Target, a Polymerase beta nucleotidyltransferase domain-containing protein from Bacteria: MNPANAHIDNQLRQVLERHPLIRLAILFGSVAKGTAGFESDLDLAVGAARPLTVQQMMALIEDLVEMSGRPIDLIDLSTVGEPLLGQIIAHGRRIIGSDTDYVNVVLKHIYNEADFVPLQKRILKERREAWIGK
Starting design, a nanobody numbered sequentially along the chain shown: QVQLQESGGGLVQAGGSLRLSCAASGTSDRIENMGWYRQAPGKERELVAGIDDDGSAKYADSVKGRFTISRDNAKNTVYLQMNSLKPEDTAVYYCAVIALSPETGTRVRAYWGQGTQVTVSS

Modelled complex:
């Protein structure tokens, strides 16, 4: 266990306790990897049951600024697209959130990457039906 | 990416005045909040004053009545007029900007300037 990771993770959990609508938070980027310099961004992705309002995002980012003194990159998981969502999943560390909430975000990523598979399946289904019926 | 250009710091006698400026450039992001924080030696960085895009301002209790924050939205520039300066106002003053991505609600970023020294002698 990296002691520096335990410290930032605990600080983030304390901030997130003041924002109870947030169910899932994933730290990513150089701070999560342990490669951050002194001026590196704090990169955090967060999710709630519904898309967060601007006011909710602003309240959280102000607390994160006060806690860390770093530049902040704060992302709403419910509205984030690819390829950033994939990078968050691949390289991020979950700070809070149930396994169910996390898996739902992973499934969103998998479905995004598989958007072309339904077309491929429909083409194969149509070829099969033509072959069998005649 | 936002670039912040700060100016206006320096050395001043107690009771004097300074005006800080910070211009934000290099972004199509919507600049939502702008403000000033300060950090004295051995202390944590603290909010001094903030202002939103409609001009609503907030101040730390220690500076109310002495400092005035203002904003020119056409220039994306925030100003801090500091009057009746005290030695305890001595600190590095940092411009801070909060910006929304063009996709509203997807991404919010906070940026810092490099800081400008304000020194108030007795």
């Amino acid at each position: 266990m990296n002691p520096a990771n335990a410290h930032i993770d605990n600080q983030l959990r304390q901030v997130l306790e003041r924002h109870p609508l947030i169910r899932l938070a994933i730290l990513f980027g150089s701070v999560a990897k342990g490669t951050a310099g002194f001026e590196s961004d704090l990169d955090l992705a967060v999710g709630a049951a519904r898309p967060l309002t601007v006011q909710q995002m602003m309240a959280l980012i102000e607390d994160l600024v006060e806690m860390s003194g770093r530049p902040i990159d704060l992302i709403d998981l419910s509205t984030v697209g690819e390829p950033l969502l994939g990078q968050i999943i691949a390289h991020g560390r979950r700070i809070i959130g149930s396994d169910t909430d996390y898996v739902n975000v992973v499934l969103k990523h998998i479905y995004n990457e598989a958007d072309f598979v339904p077309l491929q399946k429909r083409i194969l289904k149509e070829r099969r039906e033509a072959w069998i019926g005649k | 990416q936002v670039q912040l250009q700060e100016s206006g710091g320096g050395l001043v006698q107690a009771g004097g005045s300074l005006r800080l400026s910070c211009a934000a450039s290099g972004t199509s992001d919507r600049i939502e909040n702008m403000g000033w924080y300060r950090q004295a030696p051995g202390k944590e960085r603290e909010l001094v004053a903030g202002i939103d895009d409609d001009g609503s301002a907030k101040y730390a209790d220690s500076v109310k009545g002495r400092f005035t924050i203002s904003r020119d939205n056409a220039k994306n520039t925030v100003y801090l007029q500091m009057n009746s300066l005290k030695p305890e106002d001595t600190a590095v003053y940092y411009c801070a900007v909060i910006a929304l991505s063009p996709e509203t609600g997807t991404r919010v970023r906070a940026y810092w300037g490099q800081g400008t020294q304000v020194t108030v002698s007795s």
The structures below, and every change in binding, were computed by a model that scores predicted interfaces; none of it was measured.

Trial 1 made two substitutions in the starting design: glutamate in place of Lys58 and leucine in place of Ala110. Lys58, in CDR2, formed a salt bridge with the target's Glu62, which lies on a helix. Ala110, in CDR3, packed on the target's Ile61 and Ile72 and paired backbone to backbone with Ile72, on a strand. The double variant was a much poorer predicted binder, and the starting design remained the working design. The model no longer placed either new residue with confidence, so no new contacts can be read. One likely reason is charge: glutamate at 58 would face Glu62 with a like charge. The leucine was not tested alone, so its share is unknown.

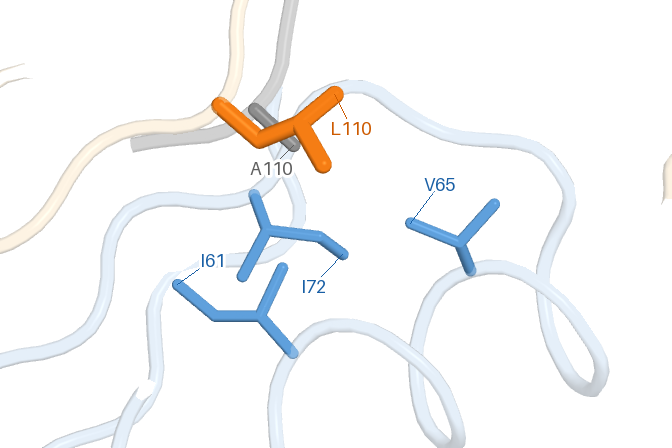
Leucine in place of Ala110, with the old side chain in gray, the new one in orange and the target's Ile61, Val65 and Ile72 in blue. Only one of the repeated predictions is pictured each time, with dashes for its possible hydrogen bonds; only those that persist from model to model count as bonds in the text.

Trial 2 put leucine in place of Ile98. This CDR3 residue packed on the target's Met58 and Ile61, two nonpolar residues on the same helix. Predicted binding was sharply reduced, and the substitution was dropped. The modelled position of Leu98 was too uncertain to give contacts. Leucine and isoleucine match in size and polarity and differ only in where the side chain branches, so this pocket may be sensitive to shape.

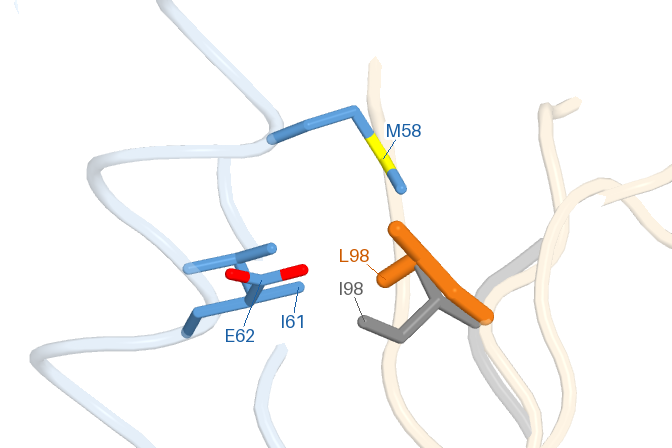
Leucine in place of Ile98, laid onto the earlier design's pose, with the target's Met58, Ile61 and Glu62.

Trial 3 combined asparagine in place of Arg107 with leucine in place of Val108, both in CDR3. Arg107 made a salt bridge with the target's Asp73 and packed on Ile75. Val108 packed on the target's Met57 and Ile61, while its backbone paired with that of Leu74. The pair made a much poorer predicted binder, and the working design did not change. Again the pose was too unsure to show what the new residues touched. Asparagine carries no charge to pair with Asp73, which probably hurt, though this trial cannot separate that loss from the effect of the leucine.

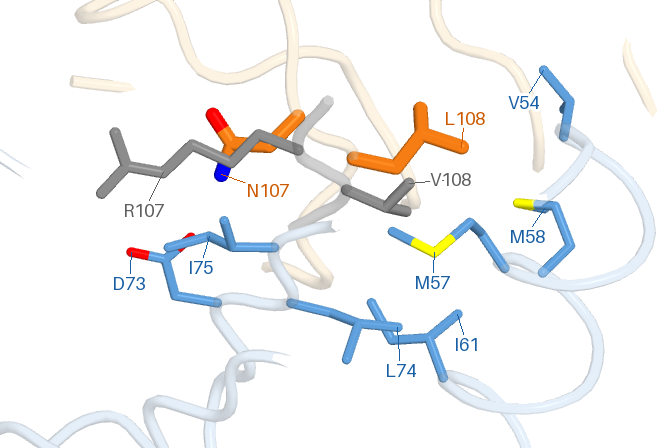
Asparagine in place of Arg107 and leucine in place of Val108, laid onto the earlier design's pose, with the target's Val54, Met57, Met58, Ile61, Asp73, Leu74 and Ile75.

Trial 4 placed lysine at position 32, in place of Glu32, and methionine at 98, in place of Ile98. Glu32, in CDR1, packed on the target's Met58; Ile98 packed on Met58 and Ile61. With both changes the design was a better predicted binder, and it became the working design. Lys32 still packed on Met58, while Met98 now lay against Ile61, Glu62 and Val65. Elsewhere, the binder's Val108 added packing on Met58, and the side chain of its Trp112 gained a hydrogen bond to the backbone of Gly69. Methionine's longer side chain may help it reach more of the helix, but the two substitutions were not separated here.

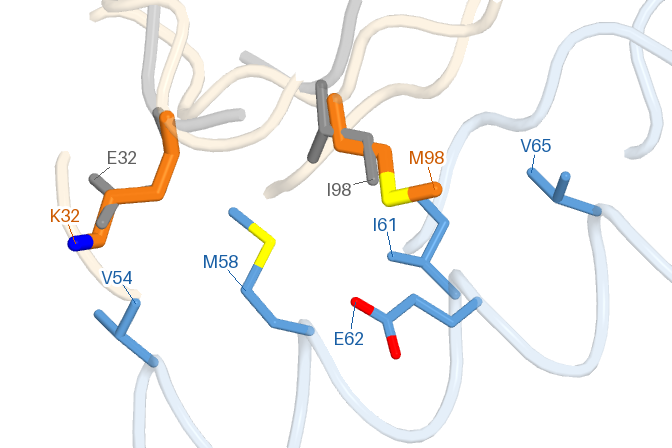
Lysine in place of Glu32 and methionine in place of Ile98, with the target's Val54, Met58, Ile61, Glu62 and Val65.

Trial 5 substituted proline in place of Gly105, a CDR3 residue with no lasting contact to the target. Predicted binding was improved, and proline was carried forward in the working design. Pro105 packed on the target's Ile75, Thr79 and Val80. The gain plausibly comes from a nonpolar side chain where glycine has none.

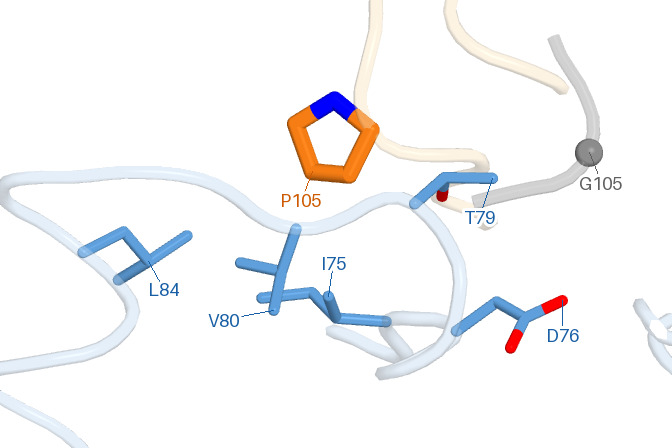
Proline in place of Gly105, with the old binder laid onto the new pose and the target's Ile75, Asp76, Thr79, Val80 and Leu84.

Trial 6 brought in tyrosine in place of Thr106 and alanine in place of Arg109. Thr106 packed on the target's Met57, and its backbone hydrogen-bonded to Asp76 and Thr79. Arg109 packed on Asp73 and formed a salt bridge with it. The result was a much poorer predicted binder, and both changes were discarded. Tyr106 kept the backbone pairing with Asp76 and packed on Ile75, Thr79 and Val80, but Pro105 lost its packing on those same three residues. Ala109 made only slight contact with Ile61 and Ile72, and Arg107 picked up packing on Asp73. Alanine cannot replace the charge pairing of Arg109, a likely part of the drop; how much the tyrosine added is unresolved.

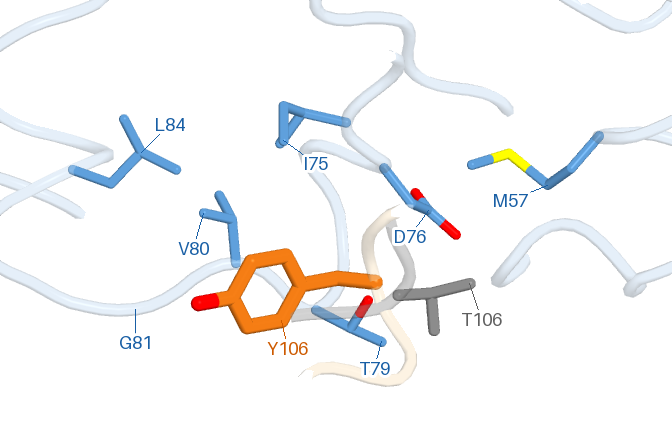
Tyrosine in place of Thr106, with the target's Met57, Ile75, Asp76, Thr79, Val80, Gly81 and Leu84.

Trial 7 returned to positions 58 and 110, with tyrosine in place of Lys58 and proline in place of Ala110. The old residues held the contacts they had at the start: the salt bridge to Glu62 for Lys58, and for Ala110 the packing on Ile61 and Ile72 plus backbone pairing with Ile72. Predicted binding fell steeply, leaving the working design in place. Neither new residue had a reliable modelled position. Tyrosine has no positive charge to offer Glu62, which may explain part of the loss, but the proline could be equally responsible.

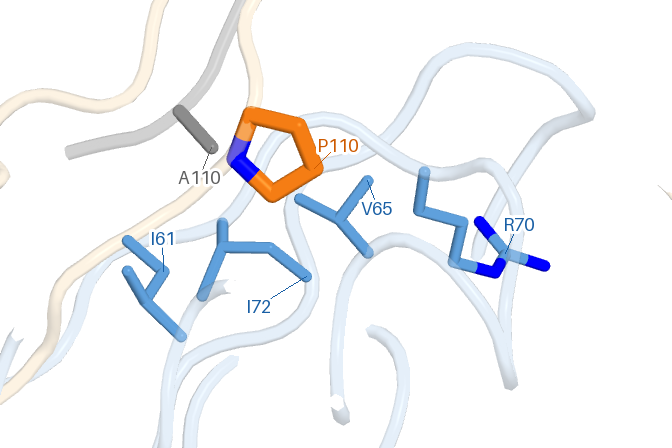
Proline in place of Ala110, laid onto the earlier design's pose, with the target's Ile61, Val65, Arg70 and Ile72.

Trial 8 paired isoleucine in place of Val108 with glutamate in place of Arg109. Val108 packed on the target's Met57, Met58 and Ile61 and paired by backbone with Leu74; Arg109 packed on Asp73 and formed a salt bridge with it. This was a much poorer predicted binder, so neither change was kept. The new contacts could not be read from so uncertain a pose. Glutamate would bring a negative charge up to the negative Asp73, a probable cause, though the isoleucine was never tried by itself.

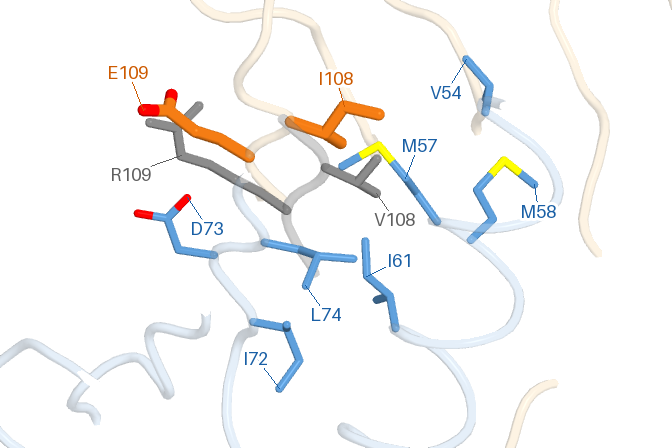
Isoleucine in place of Val108 and glutamate in place of Arg109, with the target's Val54, Met57, Met58, Ile61, Ile72, Asp73 and Leu74.

Trial 9 tested leucine in place of Val108 on its own. The valine had the same contacts as in the previous trial. The variant was a poorer predicted binder, by a clear but not extreme margin, and valine stayed. Leu108 kept every one of the valine's contacts. The changes lay nearby: Lys32 moved its packing from Met58 to Val54, Asn33 lost a hydrogen bond to Glu62, and Trp112 lost its hydrogen bond to the backbone of Gly69. Leucine is larger than valine, and the extra bulk may have disturbed these neighbours.

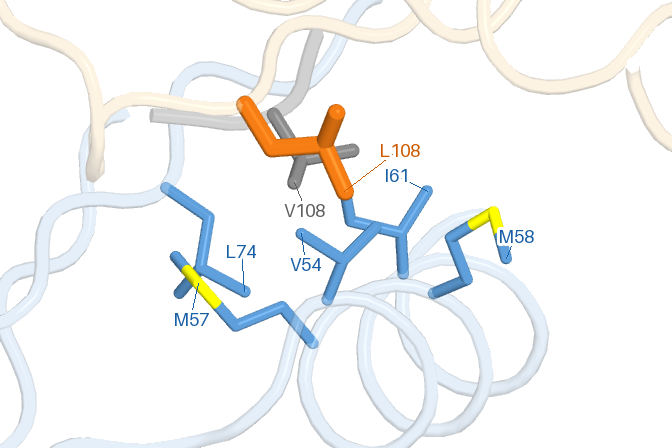
Leucine in place of Val108, with the target's Val54, Met57, Met58, Ile61 and Leu74.

Trial 10 joined phenylalanine in place of Leu100 to leucine in place of Pro105. Leu100, in CDR3, packed on the target's Val54, and Pro105 on Ile75, Thr79 and Val80. Predicted binding was greatly reduced, and the working design kept its leucine and proline. Phe100 packed on both Val54 and Met58, yet Leu105 had no lasting contact. Thr106 gained packing on Thr79 but lost its backbone hydrogen bond there, and Asn33 no longer packed on Met58. The lost packing at 105 may matter, but the contacts do not fully account for so large a drop, nor do they divide it between the two changes.

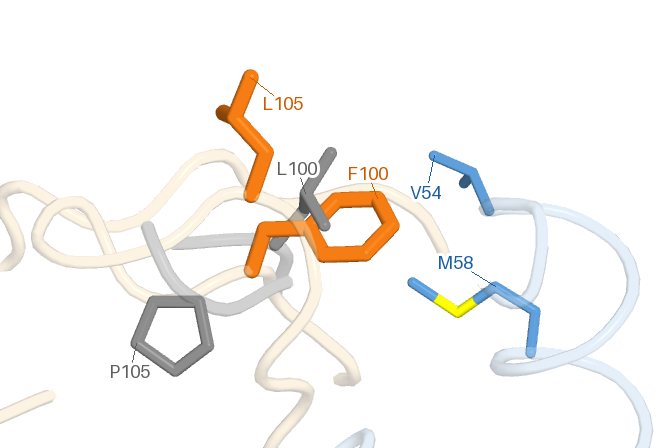
Phenylalanine in place of Leu100 and leucine in place of Pro105, with the old binder laid onto the new pose and the target's Val54 and Met58.

Trial 11 introduced glycine in place of Thr106 and phenylalanine in place of Ala110. Thr106 packed on Met57 and hydrogen-bonded through its backbone to Asp76 and Thr79; Ala110 packed on Ile61 and Ile72 and paired by backbone with Ile72. The new design was a better predicted binder and became the working design. Phe110 kept the alanine's contacts and added Val65. Gly106 kept only the pairing with Asp76, while the backbone of Pro105 took up a hydrogen bond to Thr79. Lys32 gained packing on Val54; Asn33 lost its contacts with Met58 and Glu62, and Pro105 its packing on Ile75. Phenylalanine's larger nonpolar surface is a plausible source of the gain, although the glycine came with it.

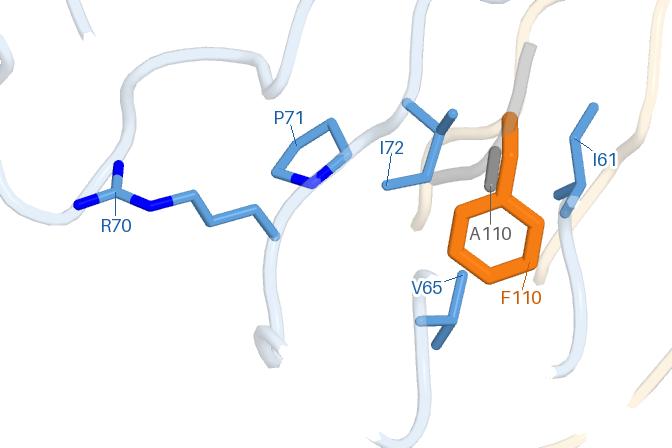
Phenylalanine in place of Ala110, with the target's Ile61, Val65, Arg70, Pro71 and Ile72.

Trial 12 changed two positively charged residues, with histidine in place of Lys32 and aspartate in place of Arg109. Lys32 packed on the target's Val54 and Met58, and Arg109 on Asp73. The variant was a much poorer predicted binder, and lysine and arginine were retained. No trustworthy contacts emerged for either new residue. Aspartate at 109 would set like charges against each other at Asp73, which probably contributed; the effect of histidine cannot be told apart.

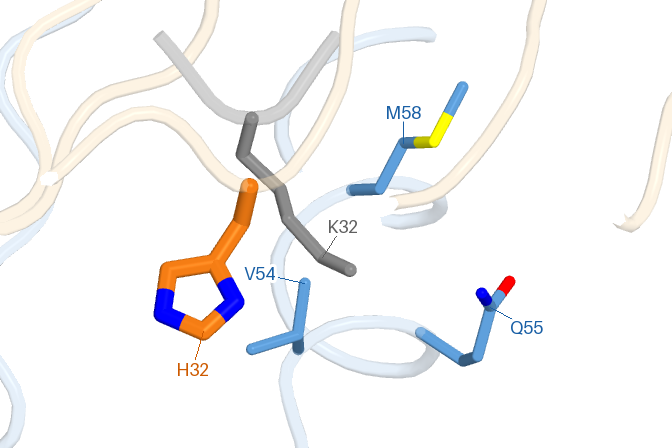
Histidine in place of Lys32, with the target's Val54, Gln55 and Met58.

Trial 13 put isoleucine in place of Met98, with nothing else altered. The methionine packed on the target's Met58, Ile61 and Glu62. Predicted binding was reduced, plainly though not drastically, so methionine remained. Ile98 held on to Met58 and Ile61 but not Glu62. Asn33 gained packing on Met58 and Arg109 a salt bridge with Asp73, without making up the difference. The shorter isoleucine probably covers less of the helix.

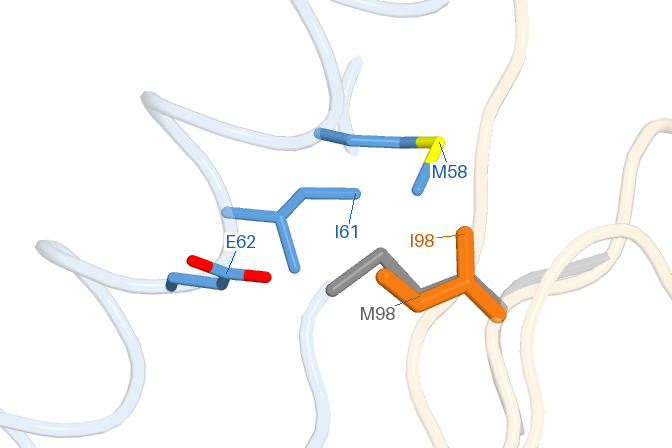
Isoleucine in place of Met98, with the target's Met58, Ile61 and Glu62.

Trial 14 set arginine in place of Pro102 and asparagine in place of Arg109. Pro102, in CDR3, had no lasting contact with the target, whereas Arg109 packed on Asp73. Together they gave a much poorer predicted binder, and the working design stood. Arg102 touched nothing steadily either, and Asn109 only grazed Ile72 and Asp73. The whole pose shifted, and Trp112 lost its packing on Gly69. Asparagine is shorter than arginine and uncharged, so a weaker hold on Asp73 is a reasonable inference, but a part played by Arg102 cannot be excluded.

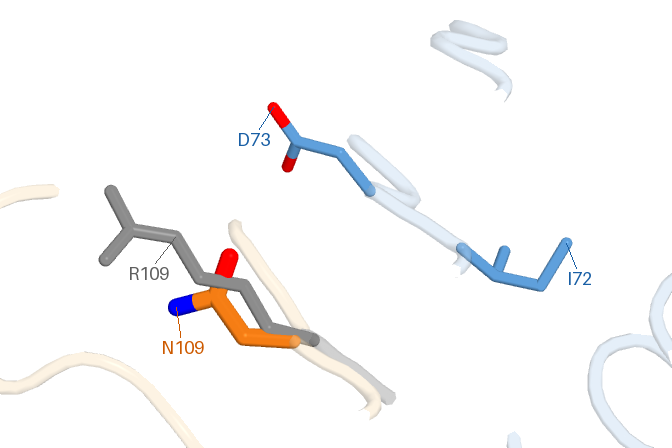
Asparagine in place of Arg109, with the target's Ile72 and Asp73.

Trial 15 tried leucine in place of Ala99, a CDR3 residue without lasting target contact. Predicted binding was essentially unchanged, and alanine was kept. Leu99 made no lasting contact either, which fits the flat result.

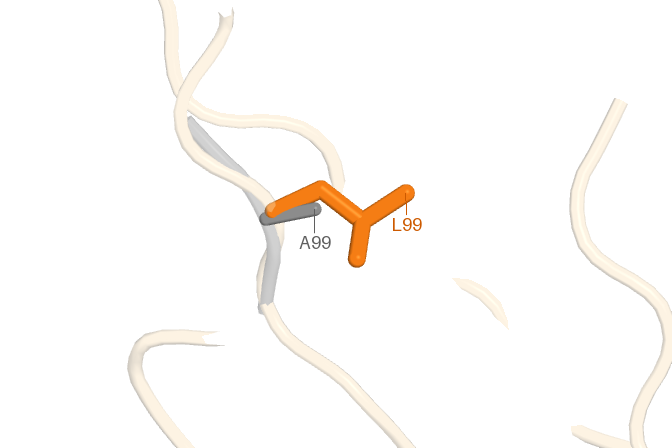
Leucine in place of Ala99, where no target residue is close enough to be drawn.

The overall best was therefore the working design from trial 11, a far better predicted binder than the starting design. It carries lysine in place of Glu32, methionine in place of Ile98, proline in place of Gly105, glycine in place of Thr106 and phenylalanine in place of Ala110.

Final design: QVQLQESGGGLVQAGGSLRLSCAASGTSDRIKNMGWYRQAPGKERELVAGIDDDGSAKYADSVKGRFTISRDNAKNTVYLQMNSLKPEDTAVYYCAVMALSPETPGRVRFYWGQGTQVTVSS

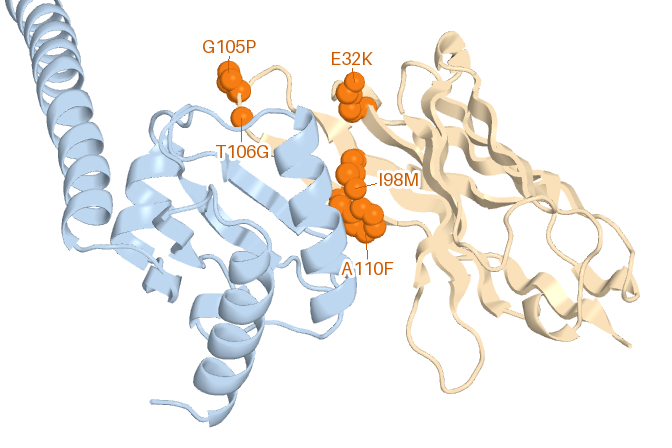
The whole final complex, with the target in pale blue, the binder in pale orange and the side chains that differ from the start as orange spheres.

What the predictions favor for this target is a CDR3 that pairs with the strand from Ile72 to Asp76 while nonpolar side chains cover the neighbouring helix. Position 98 has the clearest evidence: methionine was preferred to isoleucine in a direct swap, and leucine did badly in the starting design. At 108, valine was favored over leucine, again in a direct swap; isoleucine failed only alongside a charge reversal at 109. At 110, phenylalanine appeared in an improved design, while leucine and proline appeared in much poorer ones, but always with a second change.

Charge matters at the edges. The target's Asp73 favors arginine at 107 and 109. Alanine, glutamate, aspartate and asparagine at 109 all came with large predicted losses, each time with a partner change, so the pattern is suggestive rather than isolated. Lysine at 58 suits Glu62, and both glutamate and tyrosine there coincided with large losses, though position 110 changed too. Lysine at 32 belongs to the best design, but its own contribution was never separated.

Proline at 105 was favored over glycine on its own merits, while leucine there was tried only together with phenylalanine at 100. Glycine at 106 was compatible with the best design, and its backbone still paired with Asp76. The choices to avoid are negative charge facing Asp73 or Glu62, and added bulk at 108. Position 99 appears tolerant, since it lies away from the target.